Design review of a minibinder against a DUF732 domain-containing protein from Lysobacter enzymogenes

Target sequence: MNARLRTSIPAFSVVALLASASTLAADSYTLTASHFDFTAQDAVARVSQELVEACERRGDAAGQVTVNQIARDPYVYFAEATIVCHRN

Starting binder: SKVNANLSPEEKRQILEAVRRFMREHGIDEPVDIERFSDSSLDLLLEFVQKVERGEKTVDDFVEFLRMVHRWEQ

Structure prediction before any mutation:
Amino acid sequence: MNARLRTSIPAFSVVALLASASTLAADSYTLTASHFDFTAQDAVARVSQELVEACERRGDAAGQVTVNQIARDPYVYFAEATIVCHRN
Amino acid sequence: SKVNANLSPEEKRQILEAVRRFMREHGIDEPVDIERFSDSSLDLLLEFVQKVERGEKTVDDFVEFLRMVHRWEQ
């Protein structure tokens, strides 16, 4: 056990903008990321912006953002969210 | 509708100078290279410095926050 009791927060948490293209609709896929900020609202806004930008960097249209989880730490809130990207 | 979250080189330099000055001023000797932090993390570090300067947080709070951001940036 590596004493990760300190964490509702992944210690290495990188914006993990990788997804499996898992939709059977063929033209869409999902990306998941997390980020922190000083309020839950701001953490959600920050990760949402990051996900939209990730779709757009791939040349795809940003679709629905769904917030999966909000976790709290003494100083910040972490938000994890998933976006649907639509392939052009 | 891409939102530009990136800091200009000048903005980054100014934030680094402000955070480094704050750390020197308070004798903070953490072995952390903040220059490698993402722009988002640098923005939040500066905001935390300002919270300390306003009396909302302590210097010890800043050190704990800095350690959390360092772990995040791994």

All structures here are computer models, and every effect on binding is predicted from them rather than measured.

Step 1. Binder Phe48 to Tyr gives a much poorer predicted binder. Phe48, in the second helix, rests against target Phe38 and Tyr75, whereas the variant has no reliable placement on the target. The only addition is a hydroxyl, which suggests that this aromatic contact has little room for extra length or polarity.

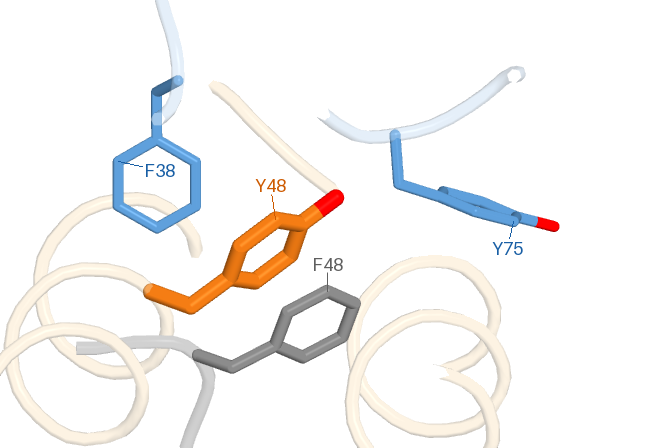
Phe48 to Tyr beside target Phe38 and Tyr75, with the old side chain gray, the new one orange and target residues blue. Throughout, dashed lines are the polar contacts of just the one model drawn; the text follows the consensus of the predictions, so the two can differ.

Step 2. With binder Lys2 to Leu and Phe65 to Leu, predicted affinity is far lower and the binding mode uncertain. Lys2, in the N-terminal loop, makes no lasting target contact, but Phe65 in the third helix meets target Phe36, Phe38 and Val76. Losing that broad ring is the likelier cause, though neither mutation is tested alone.

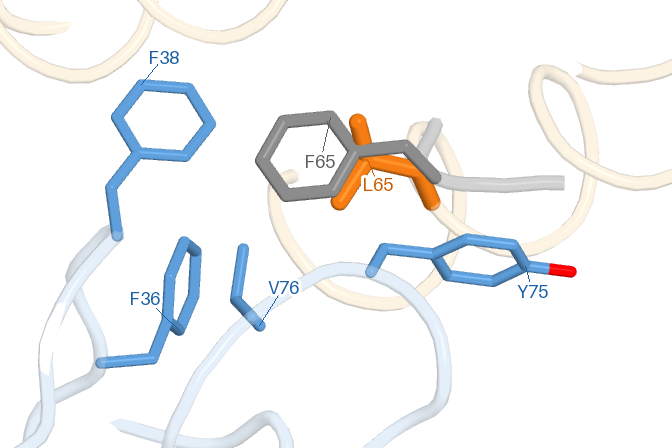
Phe65 to Leu with target Phe36, Phe38, Tyr75 and Val76.

Step 3. Binder Asn4 to Asp, Phe48 to Leu and Lys51 to Tyr are together predicted to be very harmful. Asn4 only grazes target Gln49 and Glu53, while Phe48 and Lys51 both lie against target Phe38. Reshaping two neighbors of that ring may spoil the fit, but no dependable complex emerges to show how.

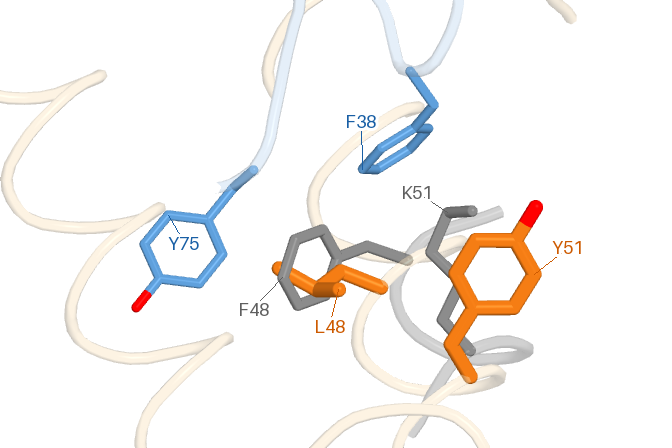
Lys51 to Tyr and Phe48 to Leu near target Phe38 and Tyr75.

Step 4. Changing binder Glu47 to Gln, Asp61 to Ala and Glu64 to Gln is computed to be strongly unfavorable, leaving no trustworthy pose. Glu47 touches target Phe38, and the other two touch target Tyr75. Three negative charges disappear from the rim of the aromatic patch, but these contacts do not reveal which loss matters.

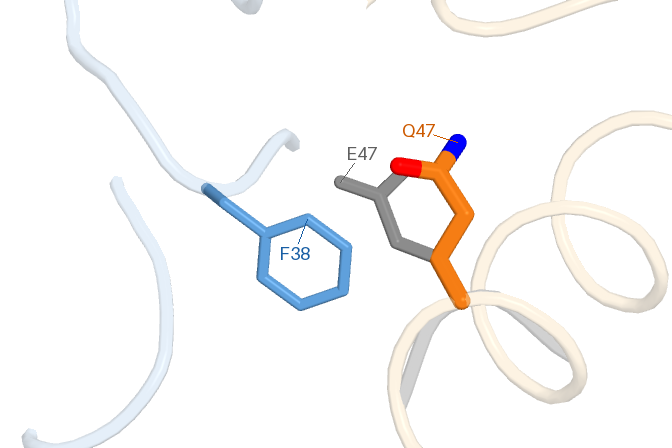
Glu47 to Gln near target Phe38, with the variant overlaid on the earlier pose.

Step 5. The binder with Met68 to Tyr is expected to be a much weaker binder. Met68, in the third helix, fits against target Phe36, Val76 and Phe78, and the variant cannot be placed with confidence. A flexible, nonpolar chain can probably follow this surface in a way that a rigid ring with a hydroxyl cannot.

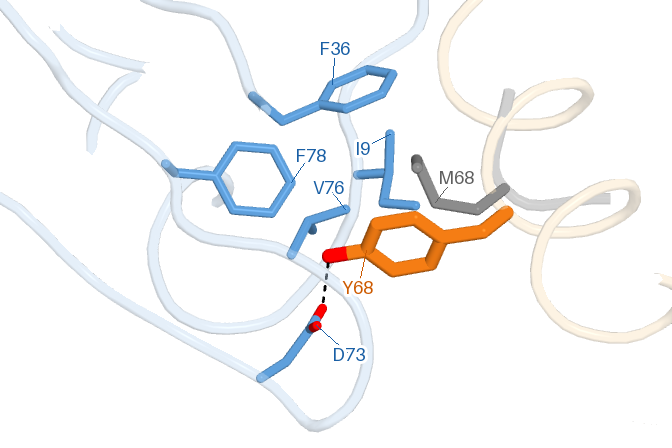
Met68 to Tyr with target Phe36, Val76, Phe78 and nearby residues.

Step 6. Predicted affinity is far lower after binder Ser40 to Asp, Phe48 to Ile and Phe65 to His, and the pose is unresolved. Ser40, in the second helix, hydrogen bonds to target Arg46. Asp could in principle pair with that arginine, but any benefit would be hidden by replacing both phenylalanines that face target Phe38, one with a branched chain and one with a polar ring.

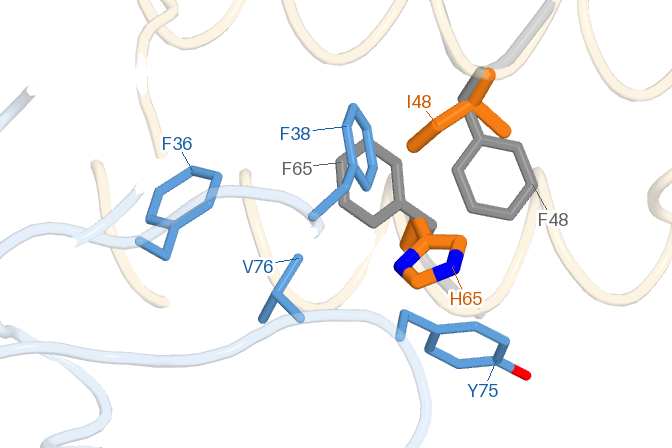
Phe65 to His and Phe48 to Ile, overlaid on the earlier pose, with target Phe36, Phe38, Tyr75 and Val76.

Step 7. Binder Lys2 to Arg, Glu64 to Ala and Trp72 to Met make a much poorer predicted binder, with no settled pose. Trp72, late in the third helix, covers target strand residues Ser34, His35, Phe36 and Phe78, and Glu64 touches target Tyr75. Methionine lacks the flat face of tryptophan and alanine has little reach, so either could contribute.

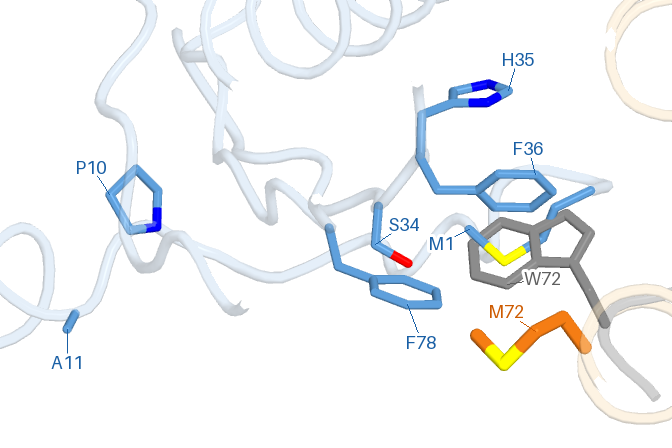
Trp72 to Met with target Ser34, His35, Phe36, Phe78 and nearby residues.

Step 8. The pairing of binder Leu44 to Gln with Glu64 to Gln is predicted to be very harmful. Leu44, in the second helix, sits against target Phe36, Asp37 and Phe38, and the variant finds no reliable position. A polar amide seems ill suited to lying between two phenyl rings, although the lost charge at binder position 64 may also count.

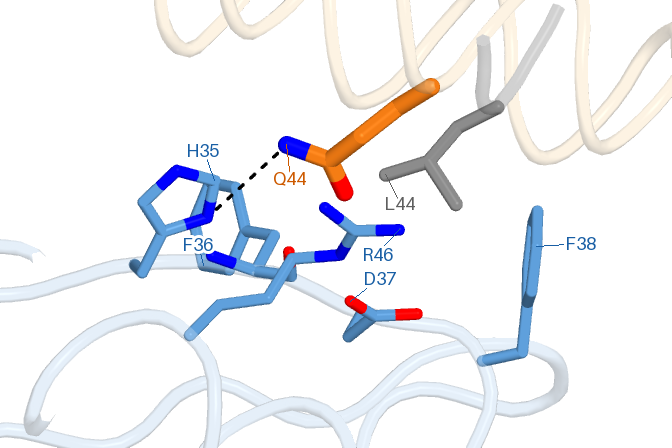
Leu44 to Gln with target His35, Phe36, Asp37, Phe38 and Arg46.

Step 9. Binder Lys2 to Arg with Ser40 to Gln is computed to be strongly unfavorable, and the complex is poorly defined. Glutamine can form hydrogen bonds, but it may be too long to reproduce the one that serine makes with target Arg46.

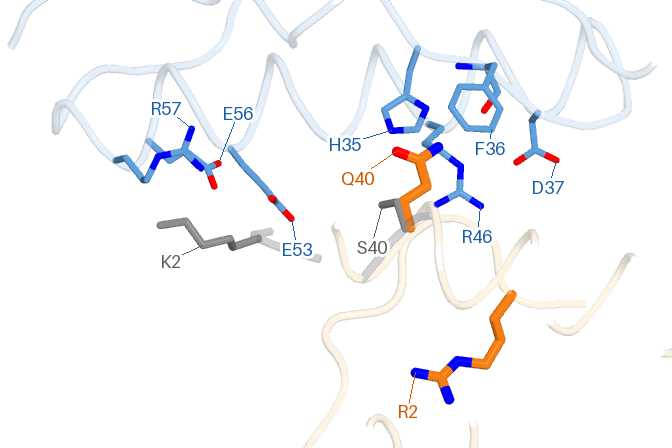
Lys2 to Arg and Ser40 to Gln, overlaid on the earlier pose, with target Asp37, Arg46, Glu53 and nearby residues.

Step 10. Binder Lys2 to Arg alone gives a better predicted binder and becomes the running best. The pose shifts, and where Lys2 had no lasting contact, Arg2 and its neighbor Val3 both make backbone hydrogen bonds with target Arg46. The gain seems to come from seating the loop, since no salt bridge from the new side chain appears. This also points to Gln40 as the problem in step 9, and to one or both of the other mutations in step 7.

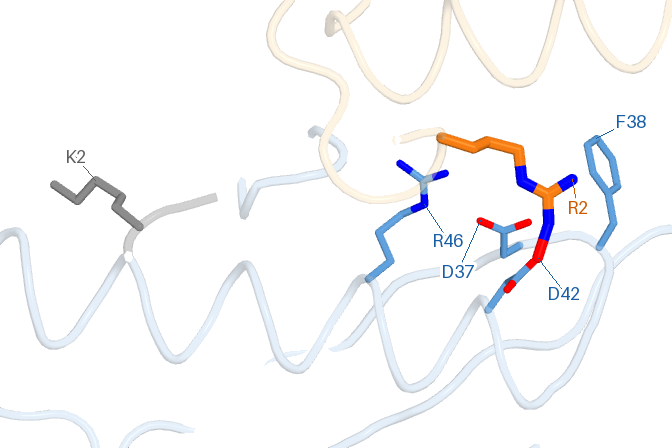
Lys2 to Arg with target Asp37, Phe38, Asp42 and Arg46, the old binder overlaid on the new pose.

Step 11. With binder Asp61 to Pro, predicted affinity is far lower than for the running best. Asp61, early in the third helix, now both touches target Tyr75 and hydrogen bonds to it. Proline has no polar side chain for that bond and may also disturb the helix, and the variant has no dependable pose.

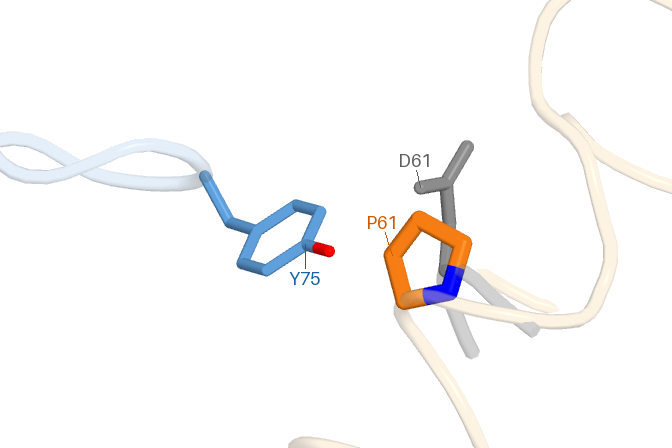
Asp61 to Pro near target Tyr75, with the variant overlaid on the earlier pose.

Step 12. Binder Phe48 to Ile, this time alone, is expected to give a much weaker binder. The packing against target Phe38 and Tyr75 gives way to an uncertain placement. Hydrophobicity is apparently not enough: taken with step 1, this suggests a need for a flat, unsubstituted ring.

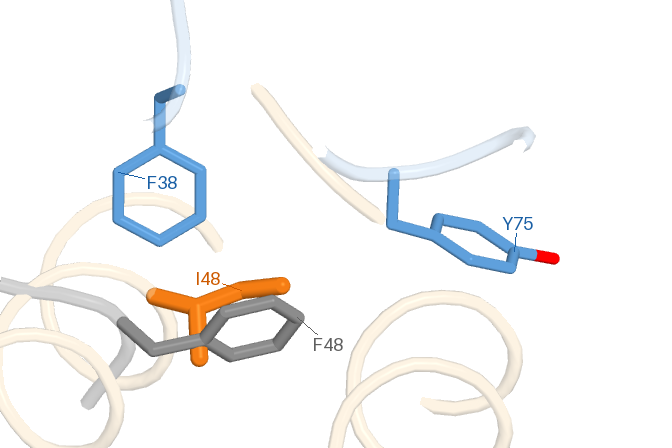
Phe48 to Ile with target Phe38 and Tyr75.

Step 13. Binder Asn6 to Arg, Glu47 to Arg and Trp72 to Met are predicted to be very harmful as a set, with no credible pose. Asn6 has no regular target contact. The other mutations reverse a charge beside target Phe38 and remove the ring over the target's strands, and their effects cannot be separated.

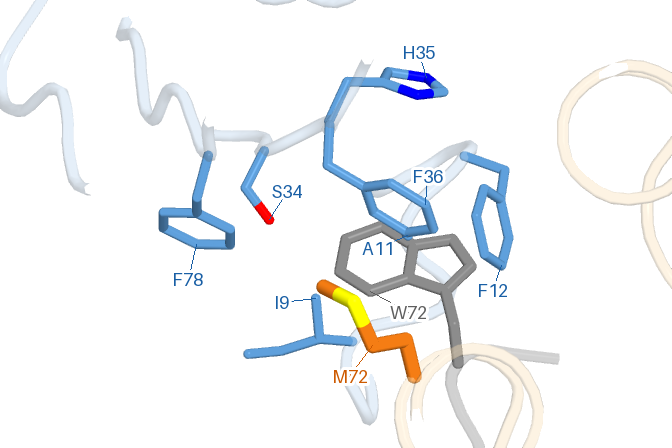
Trp72 to Met beside target Ser34, His35, Phe36, Phe78 and surrounding residues.

Step 14. A much poorer predicted binder results from binder Asn6 to Ala, Glu64 to Ala and Trp72 to Met. As in step 7, the pose is unresolved once the side chains facing target Tyr75 and the strands are trimmed together. The repeat casts suspicion on the shared pair without singling out either member.

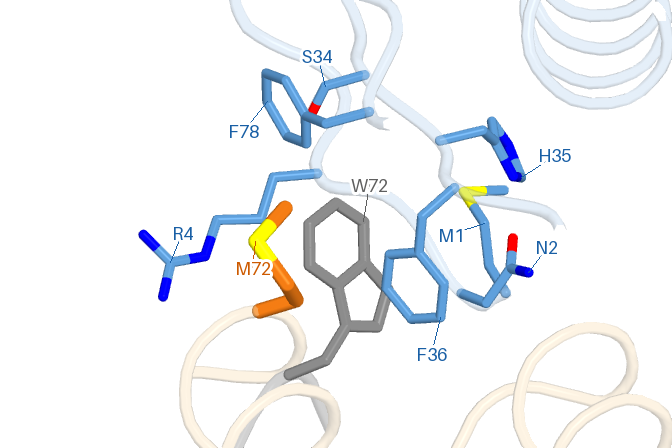
Trp72 to Met with target Asn2, Arg4, Ser34, His35, Phe36 and Phe78 among the residues drawn.

Step 15. Predicted affinity is higher with binder Val3 to Ile and Asn4 to Asp, and both join the running best. Val3 lies against Ala45, Arg46 and Gln49 on the target's helix. The longer Ile3 trades Gln49 for Asp42 and keeps the backbone hydrogen bond to Arg46. Asp4 brings a negative charge near target Glu53, which should repel it, so a closer fit by Ile3 is the more plausible explanation, though it is not isolated.

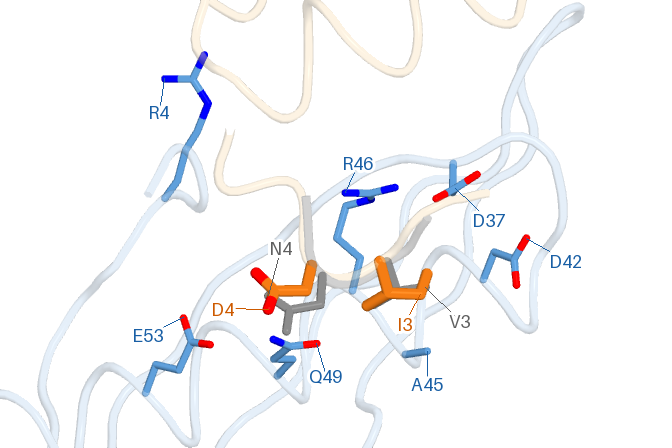
Val3 to Ile and Asn4 to Asp with target Asp42, Ala45, Arg46, Gln49, Glu53 and nearby residues.

Step 16. Binder Glu64 to Phe is computed to be strongly unfavorable. Both the old and new side chains touch target Tyr75, so the contacts do not explain the drop. Offering a ring to an aromatic target residue is no guarantee of a predicted gain.

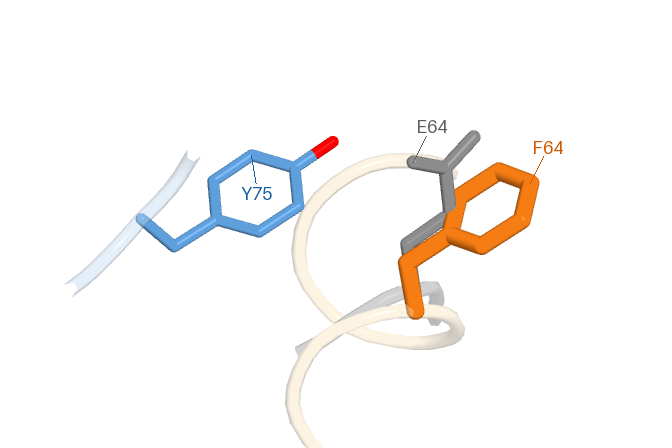
Glu64 to Phe beside target Tyr75.

Step 17. Binder Leu44 to Glu is expected to give a far weaker binder, with no reliable pose. Leu44 lies against target Phe36 and Phe38, where a carboxylate would probably lose water without gaining a partner. This agrees with the result for Gln44 in step 8.

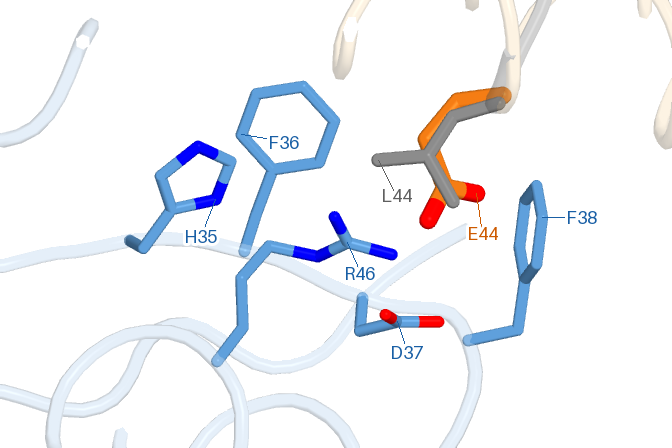
Leu44 to Glu, overlaid on the earlier pose, with target His35, Phe36, Asp37, Phe38 and Arg46.

Step 18. Combining binder Ile3 to Tyr, Lys51 to Leu and Trp72 to Met is predicted to be very harmful, and the placement is uncertain. Tyr3 may be too bulky against the target's helix, and Leu51 changes the side chain beside target Phe38. Trp72 also has much to lose, as it now hydrogen bonds to the backbone of target Asn2 and touches target Arg4 as well as the strands. No single mutation can be blamed.

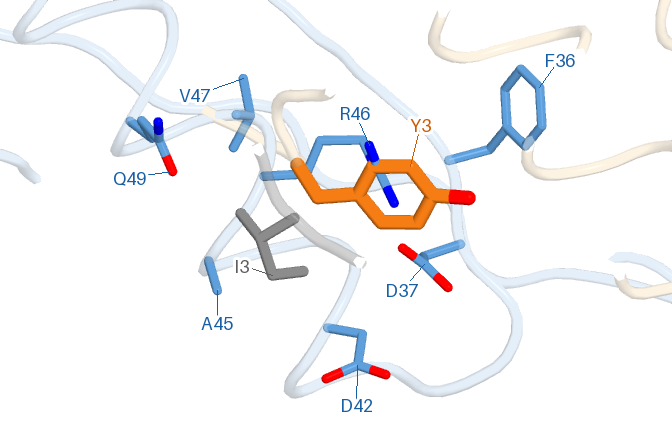
Ile3 to Tyr with target Asp42, Ala45, Arg46, Gln49 and nearby residues.

Step 19. Binder Arg36 to Glu, Lys57 to Tyr and Trp72 to Phe give a better predicted binder, and all three are kept. Loop position 36 has no lasting target contact before or after, while Tyr57, in another loop, adds packing against target Tyr75. Phe72 gives up the hydrogen bond to target Asn2 but touches Asn2 and Ala3, retaining the strand contacts and a backbone hydrogen bond with target Arg4. A smaller ring is thus tolerated here, though the gain belongs to the set.

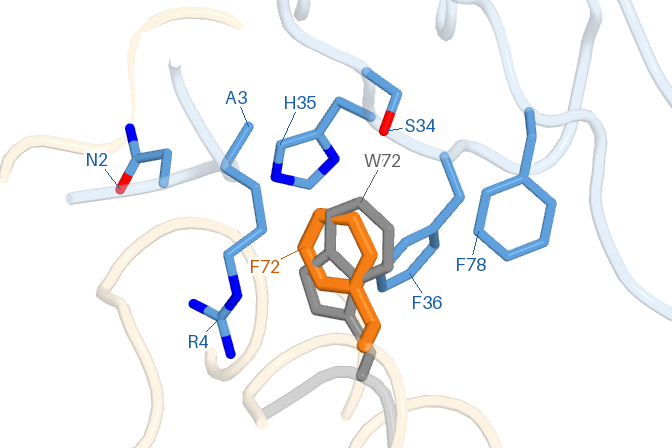
Trp72 to Phe with target Asn2, Ala3, Arg4, Ser34, His35, Phe36 and Phe78.

The design from step 19 is the best overall, with a confidently modelled interface and far higher predicted affinity than the start. It carries the new residues Arg2, Ile3, Asp4, Glu36, Tyr57 and Phe72.

Final binder: SRIDANLSPEEKRQILEAVRRFMREHGIDEPVDIEEFSDSSLDLLLEFVQKVERGEYTVDDFVEFLRMVHRFEQ

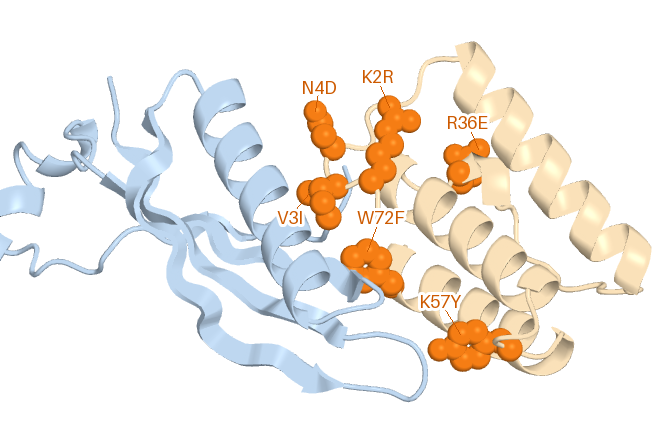
The final complex, with the target pale blue, the binder pale orange and side chains that differ from the start as orange spheres.

The predictions favor a binder that covers target Phe36, Phe38, Tyr75, Val76 and Phe78 with closely fitted nonpolar side chains. Single mutations support leucine at binder position 44, phenylalanine at 48 and flexible methionine at 68. Combined mutations suggest keeping Phe65 and an aromatic ring at 72. Around target Tyr75, the favored design has Asp61 and Glu64 as hydrogen bond partners and Tyr57 for packing. At target Arg46, the predictions favor a small polar Ser40 and a loop whose backbone can hydrogen bond, with Arg2 and an aliphatic residue at 3.

They disfavor polar or charged residues at binder position 44, Tyr or Ile at 48, Tyr at 68, Pro at 61, Phe at 64 and Gln at 40. Every variant with Met72, or with a change to Glu47 or Lys51, is also a much poorer predicted binder, but each carries other mutations, so those cautions are less certain.